Minibinder design against ParE from Sphingomonas

The target is the plasmid stabilization system protein ParE from Sphingomonas.

Target sequence: MRDWWSGSPARRRASALAPSTVPVVWARVALDDLVAIDAWLDEHVSPATALAMVTAIRRRADFLRDFPYGGRRHRRDTRVLRVLGTPYLIHYRLTAQRCEVLRVYHEREDWREDDAGLRPASARGDQAGLT

Starting minibinder sequence: SEDMRELKSLGANAVEEGALGENSAIREFERVVREFLRRNGTGNDPAFMAIFEYLYERARSERAREVVRELYRRYEEIKREFE

The two are predicted to dock like this:
Amino acid sequence: MRDWWSGSPARRRASALAPSTVPVVWARVALDDLVAIDAWLDEHVSPATALAMVTAIRRRADFLRDFPYGGRRHRRDTRVLRVLGTPYLIHYRLTAQRCEVLRVYHEREDWREDDAGLRPASARGDQAGLT
Amino acid sequence: SEDMRELKSLGANAVEEGALGENSAIREFERVVREFLRRNGTGNDPAFMAIFEYLYERARSERAREVVRELYRRYEEIKREFE
Repeated sequence: MRDWWSGSPARRRASALAPSTVPVVWARVALDDLVAIDAWLDEHVSPATALAMVTAIRRRADFLRDFPYGGRRHRRDTRVLRVLGTPYLIHYRLTAQRCEVLRVYHEREDWREDDAGLRPASARGDQAGLT
Repeated sequence: SEDMRELKSLGANAVEEGALGENSAIREFERVVREFLRRNGTGNDPAFMAIFEYLYERARSERAREVVRELYRRYEEIKREFE
């Protein structure tokens, strides 16, 4: 520890950790989630808030291109990433080929019991409210 | 390796969050470090140092550098649990 901090870190090539970038894709349901968030905020809060939140969510998903394991583990093969400064969570699946955004949840939803778009959420009326 | 990619990603997330102290991003990093060391032992310092150097080089604020130093400190403390 002390040697590491006594000056700038020894300049070692980071070649031992090859860059691992993957495409980030959005499931249809996740795109619908984003549209619903935008529409609800635009109507019930303000257009400025809607733009800020959607922008934050999109930017946070882009983080996964470089850091696909950044979300905490959830259920088999899925992860959850907090959208900083917002009440939203990105639920995604990581495969060898890509990060797939499955849903965008409000943190107050009962998302922990949801099977990430694999089962219809017939009680997802709060999806339209996103509160 | 897959484990190192996960650790790098979790470290990057902690930096992005500005995570210090009792932050859940730090705890998740620590949990995965413990799992890794339990499975693989303590002989992987070069891989971990590569992660910390990567994060430190890309840090654009003093807060980000503080987070990298915190992650490194946590790694060293956890390693001592396995000595």

All structures and outcomes here are computed predictions, and none has been tested in the laboratory.

Trial 1. Changing binder Ser9 to Tyr is predicted to impair binding severely. In the starting design, this helix 1 serine lies against target Phe67 and Tyr69 and hydrogen-bonds to the Tyr69 backbone. The variant cannot be placed reliably on the target, perhaps because tyrosine is too large for so close an approach. The starting design remains the current lead.

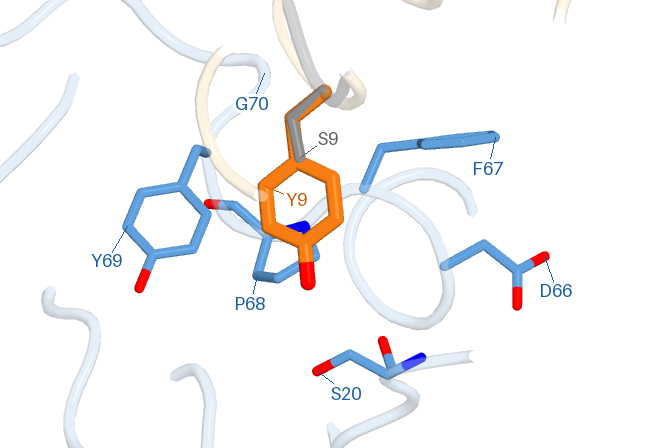
Binder Ser9 to Tyr is overlaid on the earlier design's pose, with the old side chain gray, the new one orange, and target residues including Phe67 and Tyr69 blue. Only one of the repeated predictions is pictured each time, with dashes for its possible hydrogen bonds; the text counts only contacts that most of the models share.

Trial 2. With binder Met4 changed to Glu, predicted affinity is higher. The methionine, in helix 1, has no consistent partner on the target, and the glutamate only grazes target Leu17. That contact hardly explains the gain, though an acid may suit an arginine-rich target. Glu4 is carried forward in the current lead.

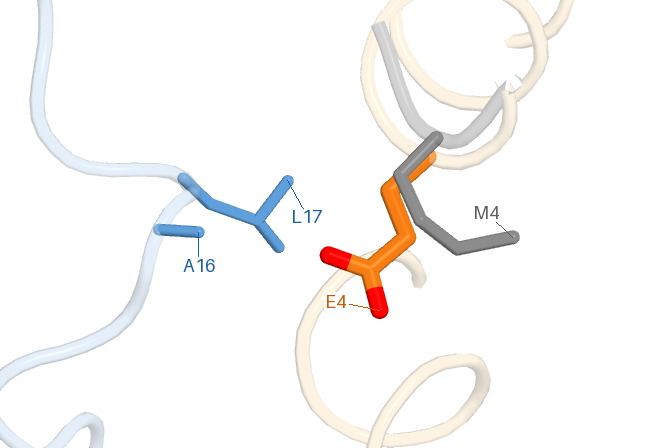
Binder Met4 to Glu is shown beside target Ala16 and Leu17.

Trial 3. The binder changes Ser9 to Leu and Tyr54 to Leu together underperform badly in silico. Both original residues touch target Phe67, from helices 1 and 3 respectively, and without them no dependable binding mode emerges. Losing a polar side chain at 9 or an aromatic ring at 54 could be responsible, but the two effects cannot be separated.

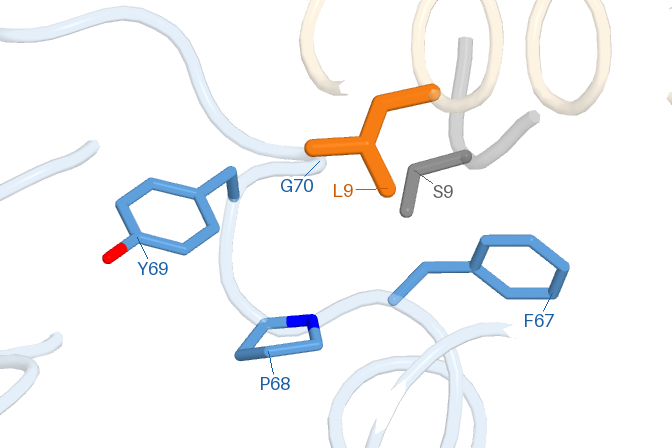
Binder Ser9 to Leu appears with target Phe67, Pro68, Tyr69 and Gly70.

Trial 4. Binder Glu16 to Leu is far inferior by the score. The helix 1 glutamate rests against target Phe63, which would seem a natural partner for leucine, yet the variant's position on the target becomes uncertain. The contacts do not explain this result.

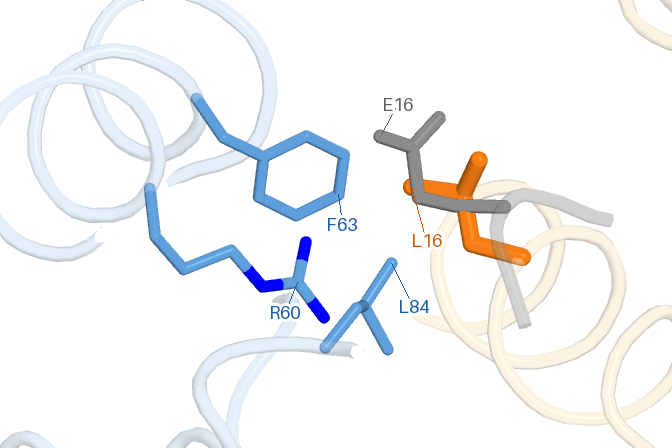
Binder Glu16 to Leu is drawn with target Arg60, Phe63 and Leu84.

Trial 5. Predicted affinity is lower when binder Phe52 changes to Tyr. Either ring, projecting from helix 3, meets target Trp4. Elsewhere, binder Glu16 gains a salt bridge to target Arg60 and binder Leu20 reaches target Leu84, while binder Glu28 loses its hydrogen bond to the backbone of target Arg73. The added hydroxyl may shift how the binder sits, at a net cost.

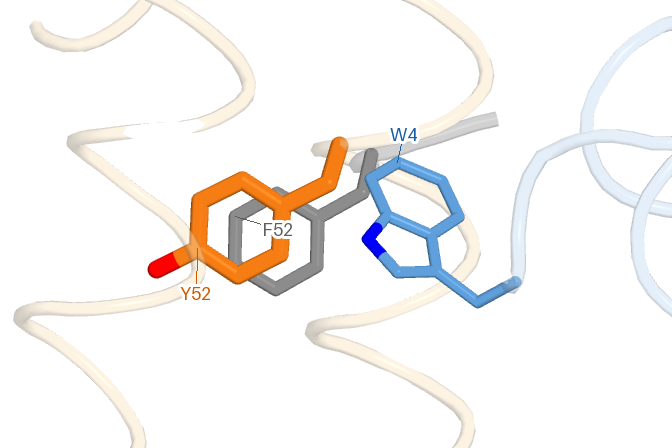
Binder Phe52 to Tyr is shown next to target Trp4.

Trial 6. Changing binder Lys8 to Ala and Gly11 to Ala, both in helix 1, is predicted to impair binding greatly. In the current lead, Lys8 hydrogen-bonds to the backbone of target Leu17, while Gly11 has no lasting target contact. The variant yields no trustworthy complex, which could reflect either the missing bond or crowding by the new methyl group at 11.

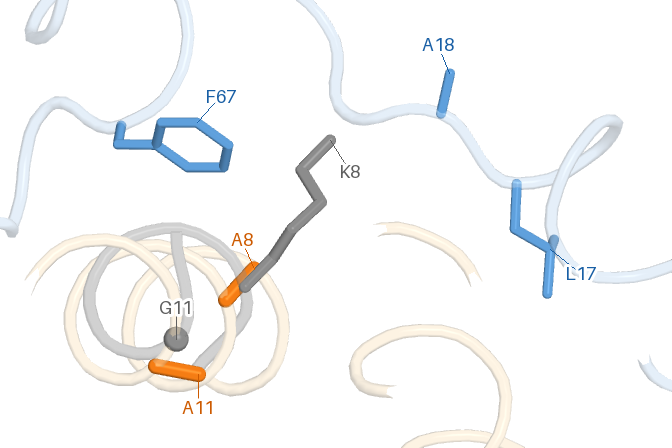
Binder Lys8 to Ala and Gly11 to Ala appear with target Leu17, Ala18 and Phe67.

Trial 7. A binder carrying Glu6 to Val and Glu53 to Tyr underperforms by a wide margin in silico. Glu6, in helix 1, lies against target Tyr69 and forms salt bridges with target Arg73 and Arg79, while Glu53, in helix 3, touches target Trp4. The variant does not dock convincingly. Valine cannot make those salt bridges, a plausible cause, although the tyrosine may contribute.

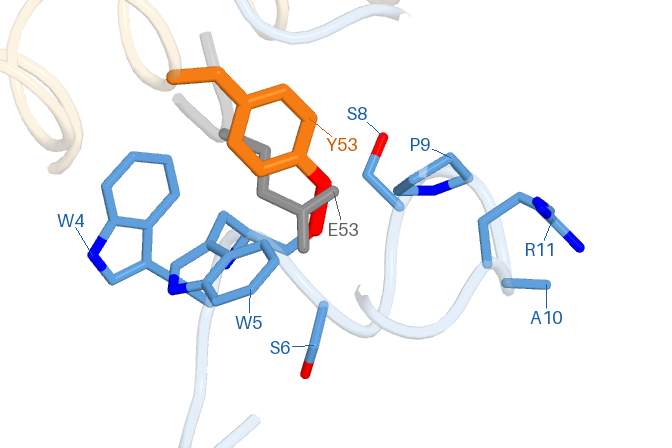
Binder Glu53 to Tyr is shown among target residues including Trp4, Trp5 and Arg11.

Trial 8. Binder Glu6 to Leu, made alone, gives much lower predicted affinity. Leucine could in principle still cover target Tyr69, but it offers no charge to target Arg73 and Arg79, and the modelled complex becomes unreliable. This single change suggests that the carboxylate at 6 helps anchor the binder.

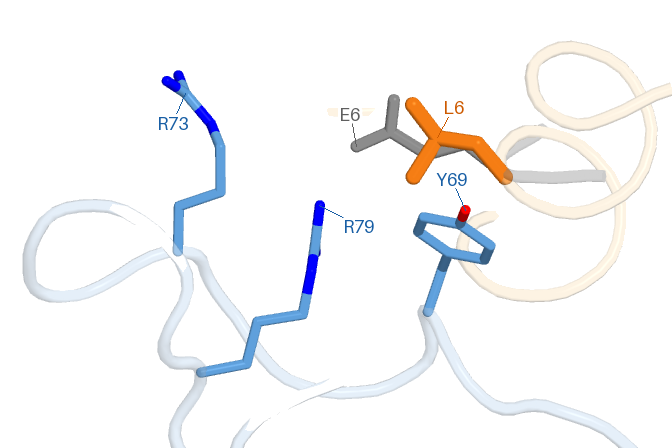
Binder Glu6 to Leu is drawn with target Tyr69, Arg73 and Arg79.

Trial 9. Changing binder Ala12 to Thr makes the design greatly inferior by the score. The alanine's methyl group sits against target Phe67 from helix 1, and with threonine no well-defined placement is found. There is probably too little room here for a branched, polar side chain.

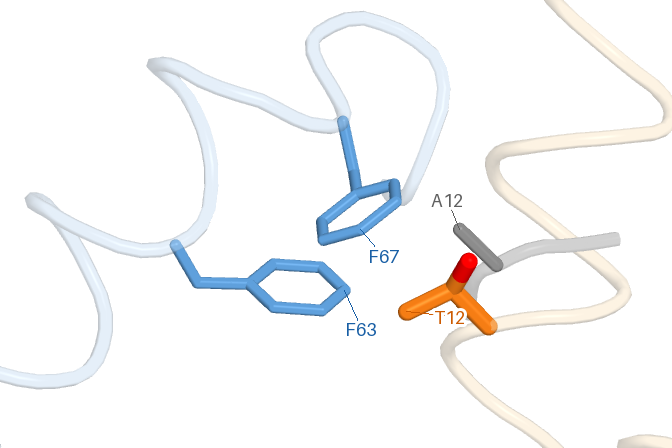
Binder Ala12 to Thr appears beside target Phe63 and Phe67.

Trial 10. Together, binder Glu16 to Leu and Ala25 to Gly are predicted to impair binding. Leu16 keeps the contact with target Phe63, and Gly25, in helix 2, brushes target Arg72 where alanine has no regular partner. Binder Leu20 and Val68 gain contacts with target Leu84 and Trp5 respectively, but binder Glu28 loses its hydrogen bond to the target Arg73 backbone. The added nonpolar contact apparently does not offset the costs, and neither change is kept.

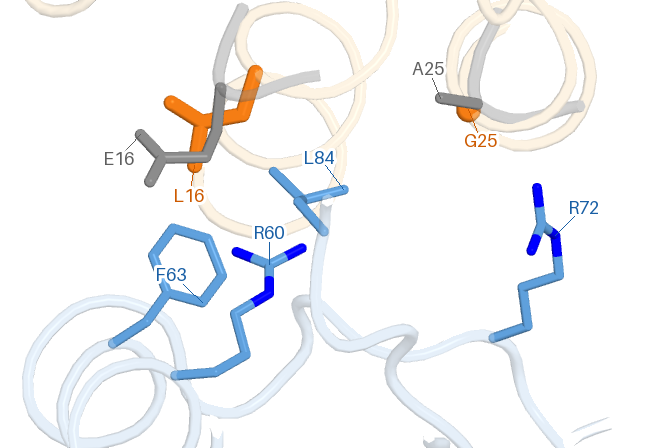
Binder Glu16 to Leu and Ala25 to Gly are shown with target Arg60, Phe63, Arg72 and Leu84.

Trial 11. Binder Phe52 to Ile underperforms the current lead in silico. Isoleucine still meets target Trp4, and binder Leu10 now touches target Gly70, but binder Glu28 loses its hold on both target Arg72 and the Arg73 backbone. Both replacements of Phe52 thus disturb Glu28, suggesting that a plain phenyl ring seats the binder better.

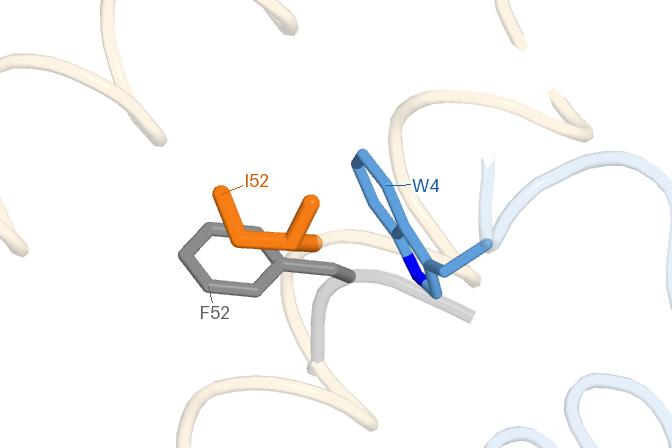
Binder Phe52 to Ile is drawn beside target Trp4.

Trial 12. Predicted affinity is far lower with binder Glu16 to Gln and Arg31 to Pro. Beforehand, Glu16 touches target Phe63, and Arg31 sits near the like charge of target Arg73. Afterwards, no credible bound arrangement remains. Proline may disrupt helix 2 enough to outweigh any relief of repulsion, but its effect is not isolated.

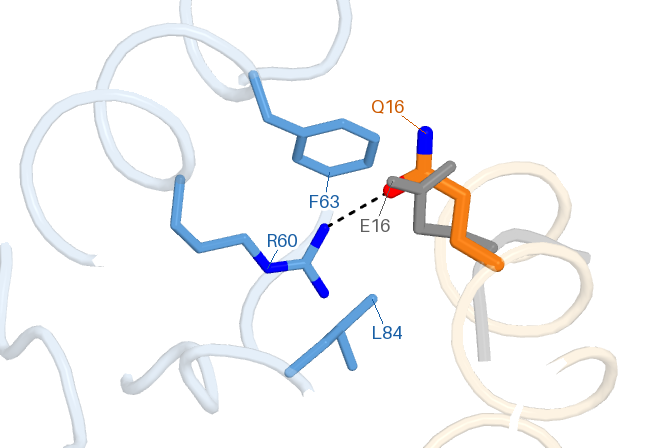
Binder Glu16 to Gln appears with target Arg60, Phe63 and Leu84.

Trial 13. Binder Tyr54 to Phe is superior by the score. The ring stays against target Phe67, while neighboring binder Glu53 loses contact with target Trp4. No new contact accounts for the gain, but a ring without a hydroxyl may be easier to bury in this nonpolar spot. Phe54 joins Glu4 in the current lead.

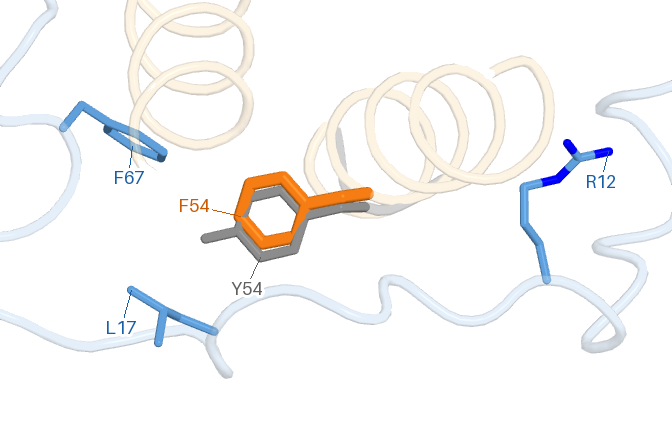
Binder Tyr54 to Phe is shown with target Arg12, Leu17 and Phe67.

Trial 14. Changing binder Glu6 to Gln and Val32 to Arg is predicted to impair binding sharply. Glutamine removes the charge that pairs with target Arg73 and Arg79, and arginine adds a positive charge in helix 2 where valine just skims target Arg73. The binder no longer settles in a clear position. Both changes probably work against this basic patch, in unknown shares.

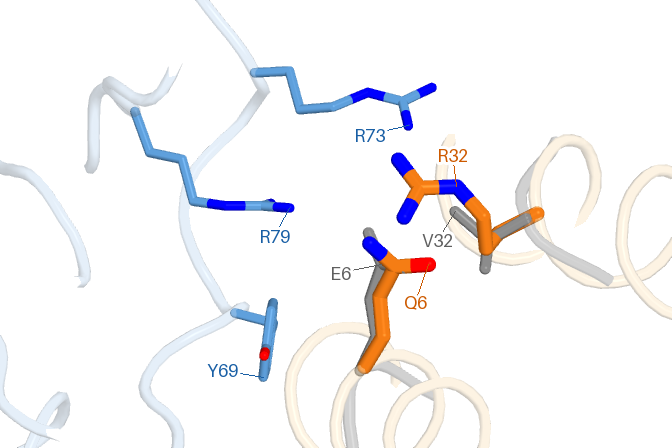
Binder Glu6 to Gln and Val32 to Arg are drawn with target Tyr69, Arg73 and Arg79.

Trial 15. Binder Asn13 to Asp underperforms heavily in silico. From helix 1, the asparagine hydrogen-bonds to target Arg60 and the Gly70 backbone while fitting against target Phe63 and Gly70. Aspartate has nearly the same shape, yet gives no reliable complex. It cannot donate a hydrogen bond as the amide does, and its charge may be costly to bury even near an arginine.

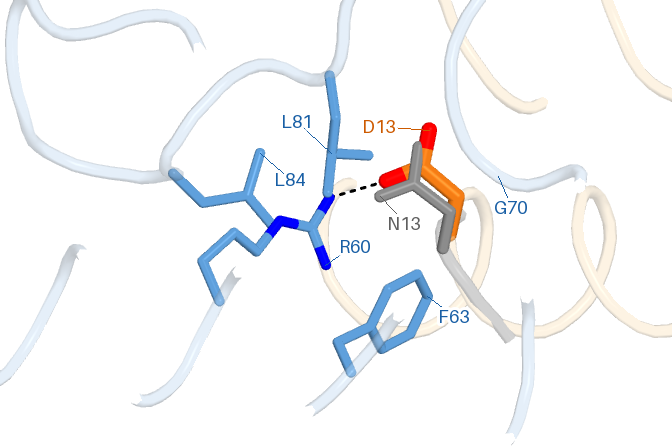
Binder Asn13 to Asp appears among target residues including Arg60, Phe63 and Gly70.

Trial 16. Together, binder Ser9 to His and Glu16 to Leu are predicted to improve binding. His9 retains the serine's contacts, including the bond to the target Tyr69 backbone, and adds target Pro68. Leu16 reaches target Leu84 as well as Phe63. Binder Leu20 replaces binder Glu17 against target Leu84, and binder Glu6 and Val32 settle against target Arg79 and Arg73 respectively. Given trials 4 and 10, the value of Leu16 may depend on its neighbors, and neither change can take sole credit. Both enter the current lead.

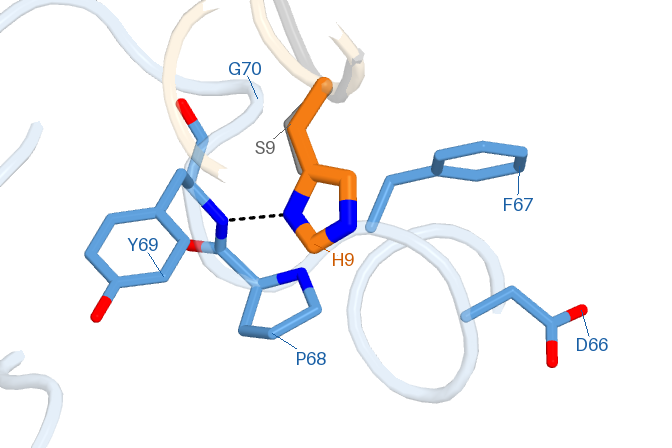
Binder Ser9 to His is shown with target Asp66 through Gly70.

Trial 17. With Glu22 changed to Asp, the binder outperforms the current lead in silico. The glutamate, in the loop after helix 1, has no stable target partner, whereas the aspartate forms a salt bridge with target Arg82. Binder Tyr72 also gains contact with target Trp5. The shorter side chain probably holds the same charge in a more useful place, and Asp22 is carried forward.

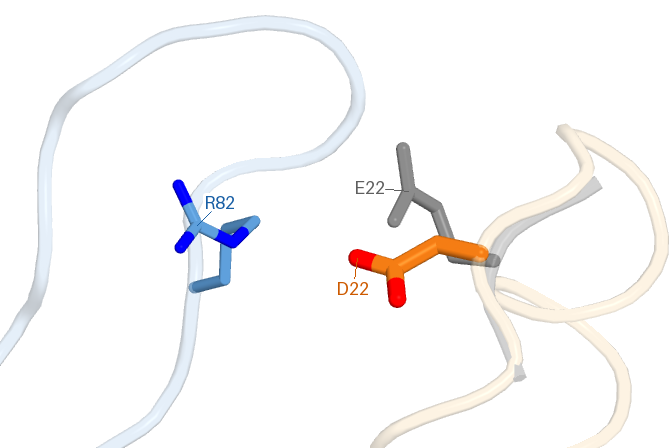
Binder Glu22 to Asp is drawn beside target Arg82.

Trial 18. Binder His9 to Asn is inferior by the score. Asparagine keeps the contacts with target Phe67 and Tyr69 and the backbone hydrogen bond, but it misses target Pro68, and binder Arg58 loses contact with target Phe67. Reduced coverage of this target loop may contribute, though it need not be decisive. His9 stays.

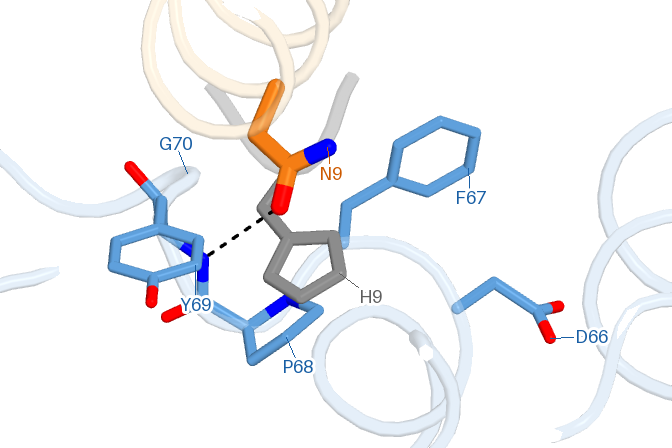
Binder His9 to Asn appears with target Asp66 through Gly70.

Trial 19. Changing binder His9 to Asp and Leu16 to Ala leaves predicted affinity about the same. Asp9 keeps target Phe67, Tyr69 and the backbone bond but gives up Pro68, while Ala16 leaves target Phe63 and scarcely reaches Leu84. Binder Phe54 gains target Pro19, and binder Arg58 loses target Phe67. The new contact or the extra negative charge may compensate for the smaller side chains. The current lead is retained.

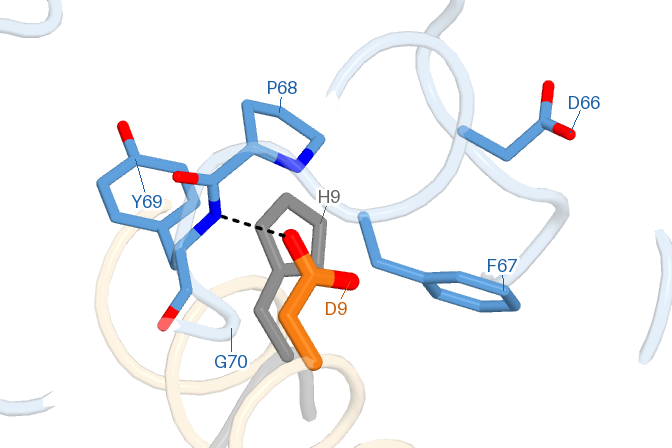
Binder His9 to Asp is shown with target Asp66 through Gly70.

The best design overall comes from trial 17 and is far superior to the start by the score. It carries Met4 to Glu, Ser9 to His, Glu16 to Leu, Glu22 to Asp and Tyr54 to Phe, and its interface is predicted with confidence.

Final sequence: SEDERELKHLGANAVLEGALGDNSAIREFERVVREFLRRNGTGNDPAFMAIFEFLYERARSERAREVVRELYRRYEEIKREFE

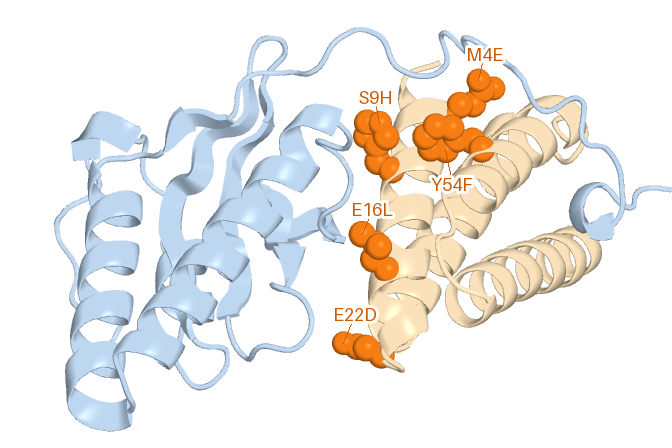
The whole final complex shows the target in pale blue and the binder in pale orange, with side chains that differ from the start as orange spheres.

The predictions favor a binder whose first helix fits closely along target Phe63 and the loop from Phe67 to Gly70. On that helix, they favor glutamate at 6 for target Arg73 and Arg79, a small alanine at 12 against target Phe67, and asparagine at 13 for target Arg60 and Gly70. Binder position 9 suits a polar side chain of modest size, with the hydrogen bond to the target Tyr69 backbone preserved. His9 with Leu16 and Asp9 with Ala16 fare about equally, so these binder positions are best judged together.

Beyond that helix, the predictions favor phenylalanine at binder positions 52 and 54, against target Trp4 and Phe67 respectively, with tyrosine less suitable at both. They also favor aspartate at binder position 22, facing target Arg82, and glutamate at 4, for less clear reasons. The bond from binder Glu28 to the target Arg73 backbone looks worth preserving, although the evidence is indirect.

The predictions argue against removing the binder's charge at 6, or placing tyrosine at 9, threonine at 12, aspartate at 13 or isoleucine at 52. Losing Lys8, putting proline in helix 2 and adding positive charge near target Arg73 are also suspect, but each is tested only alongside another change.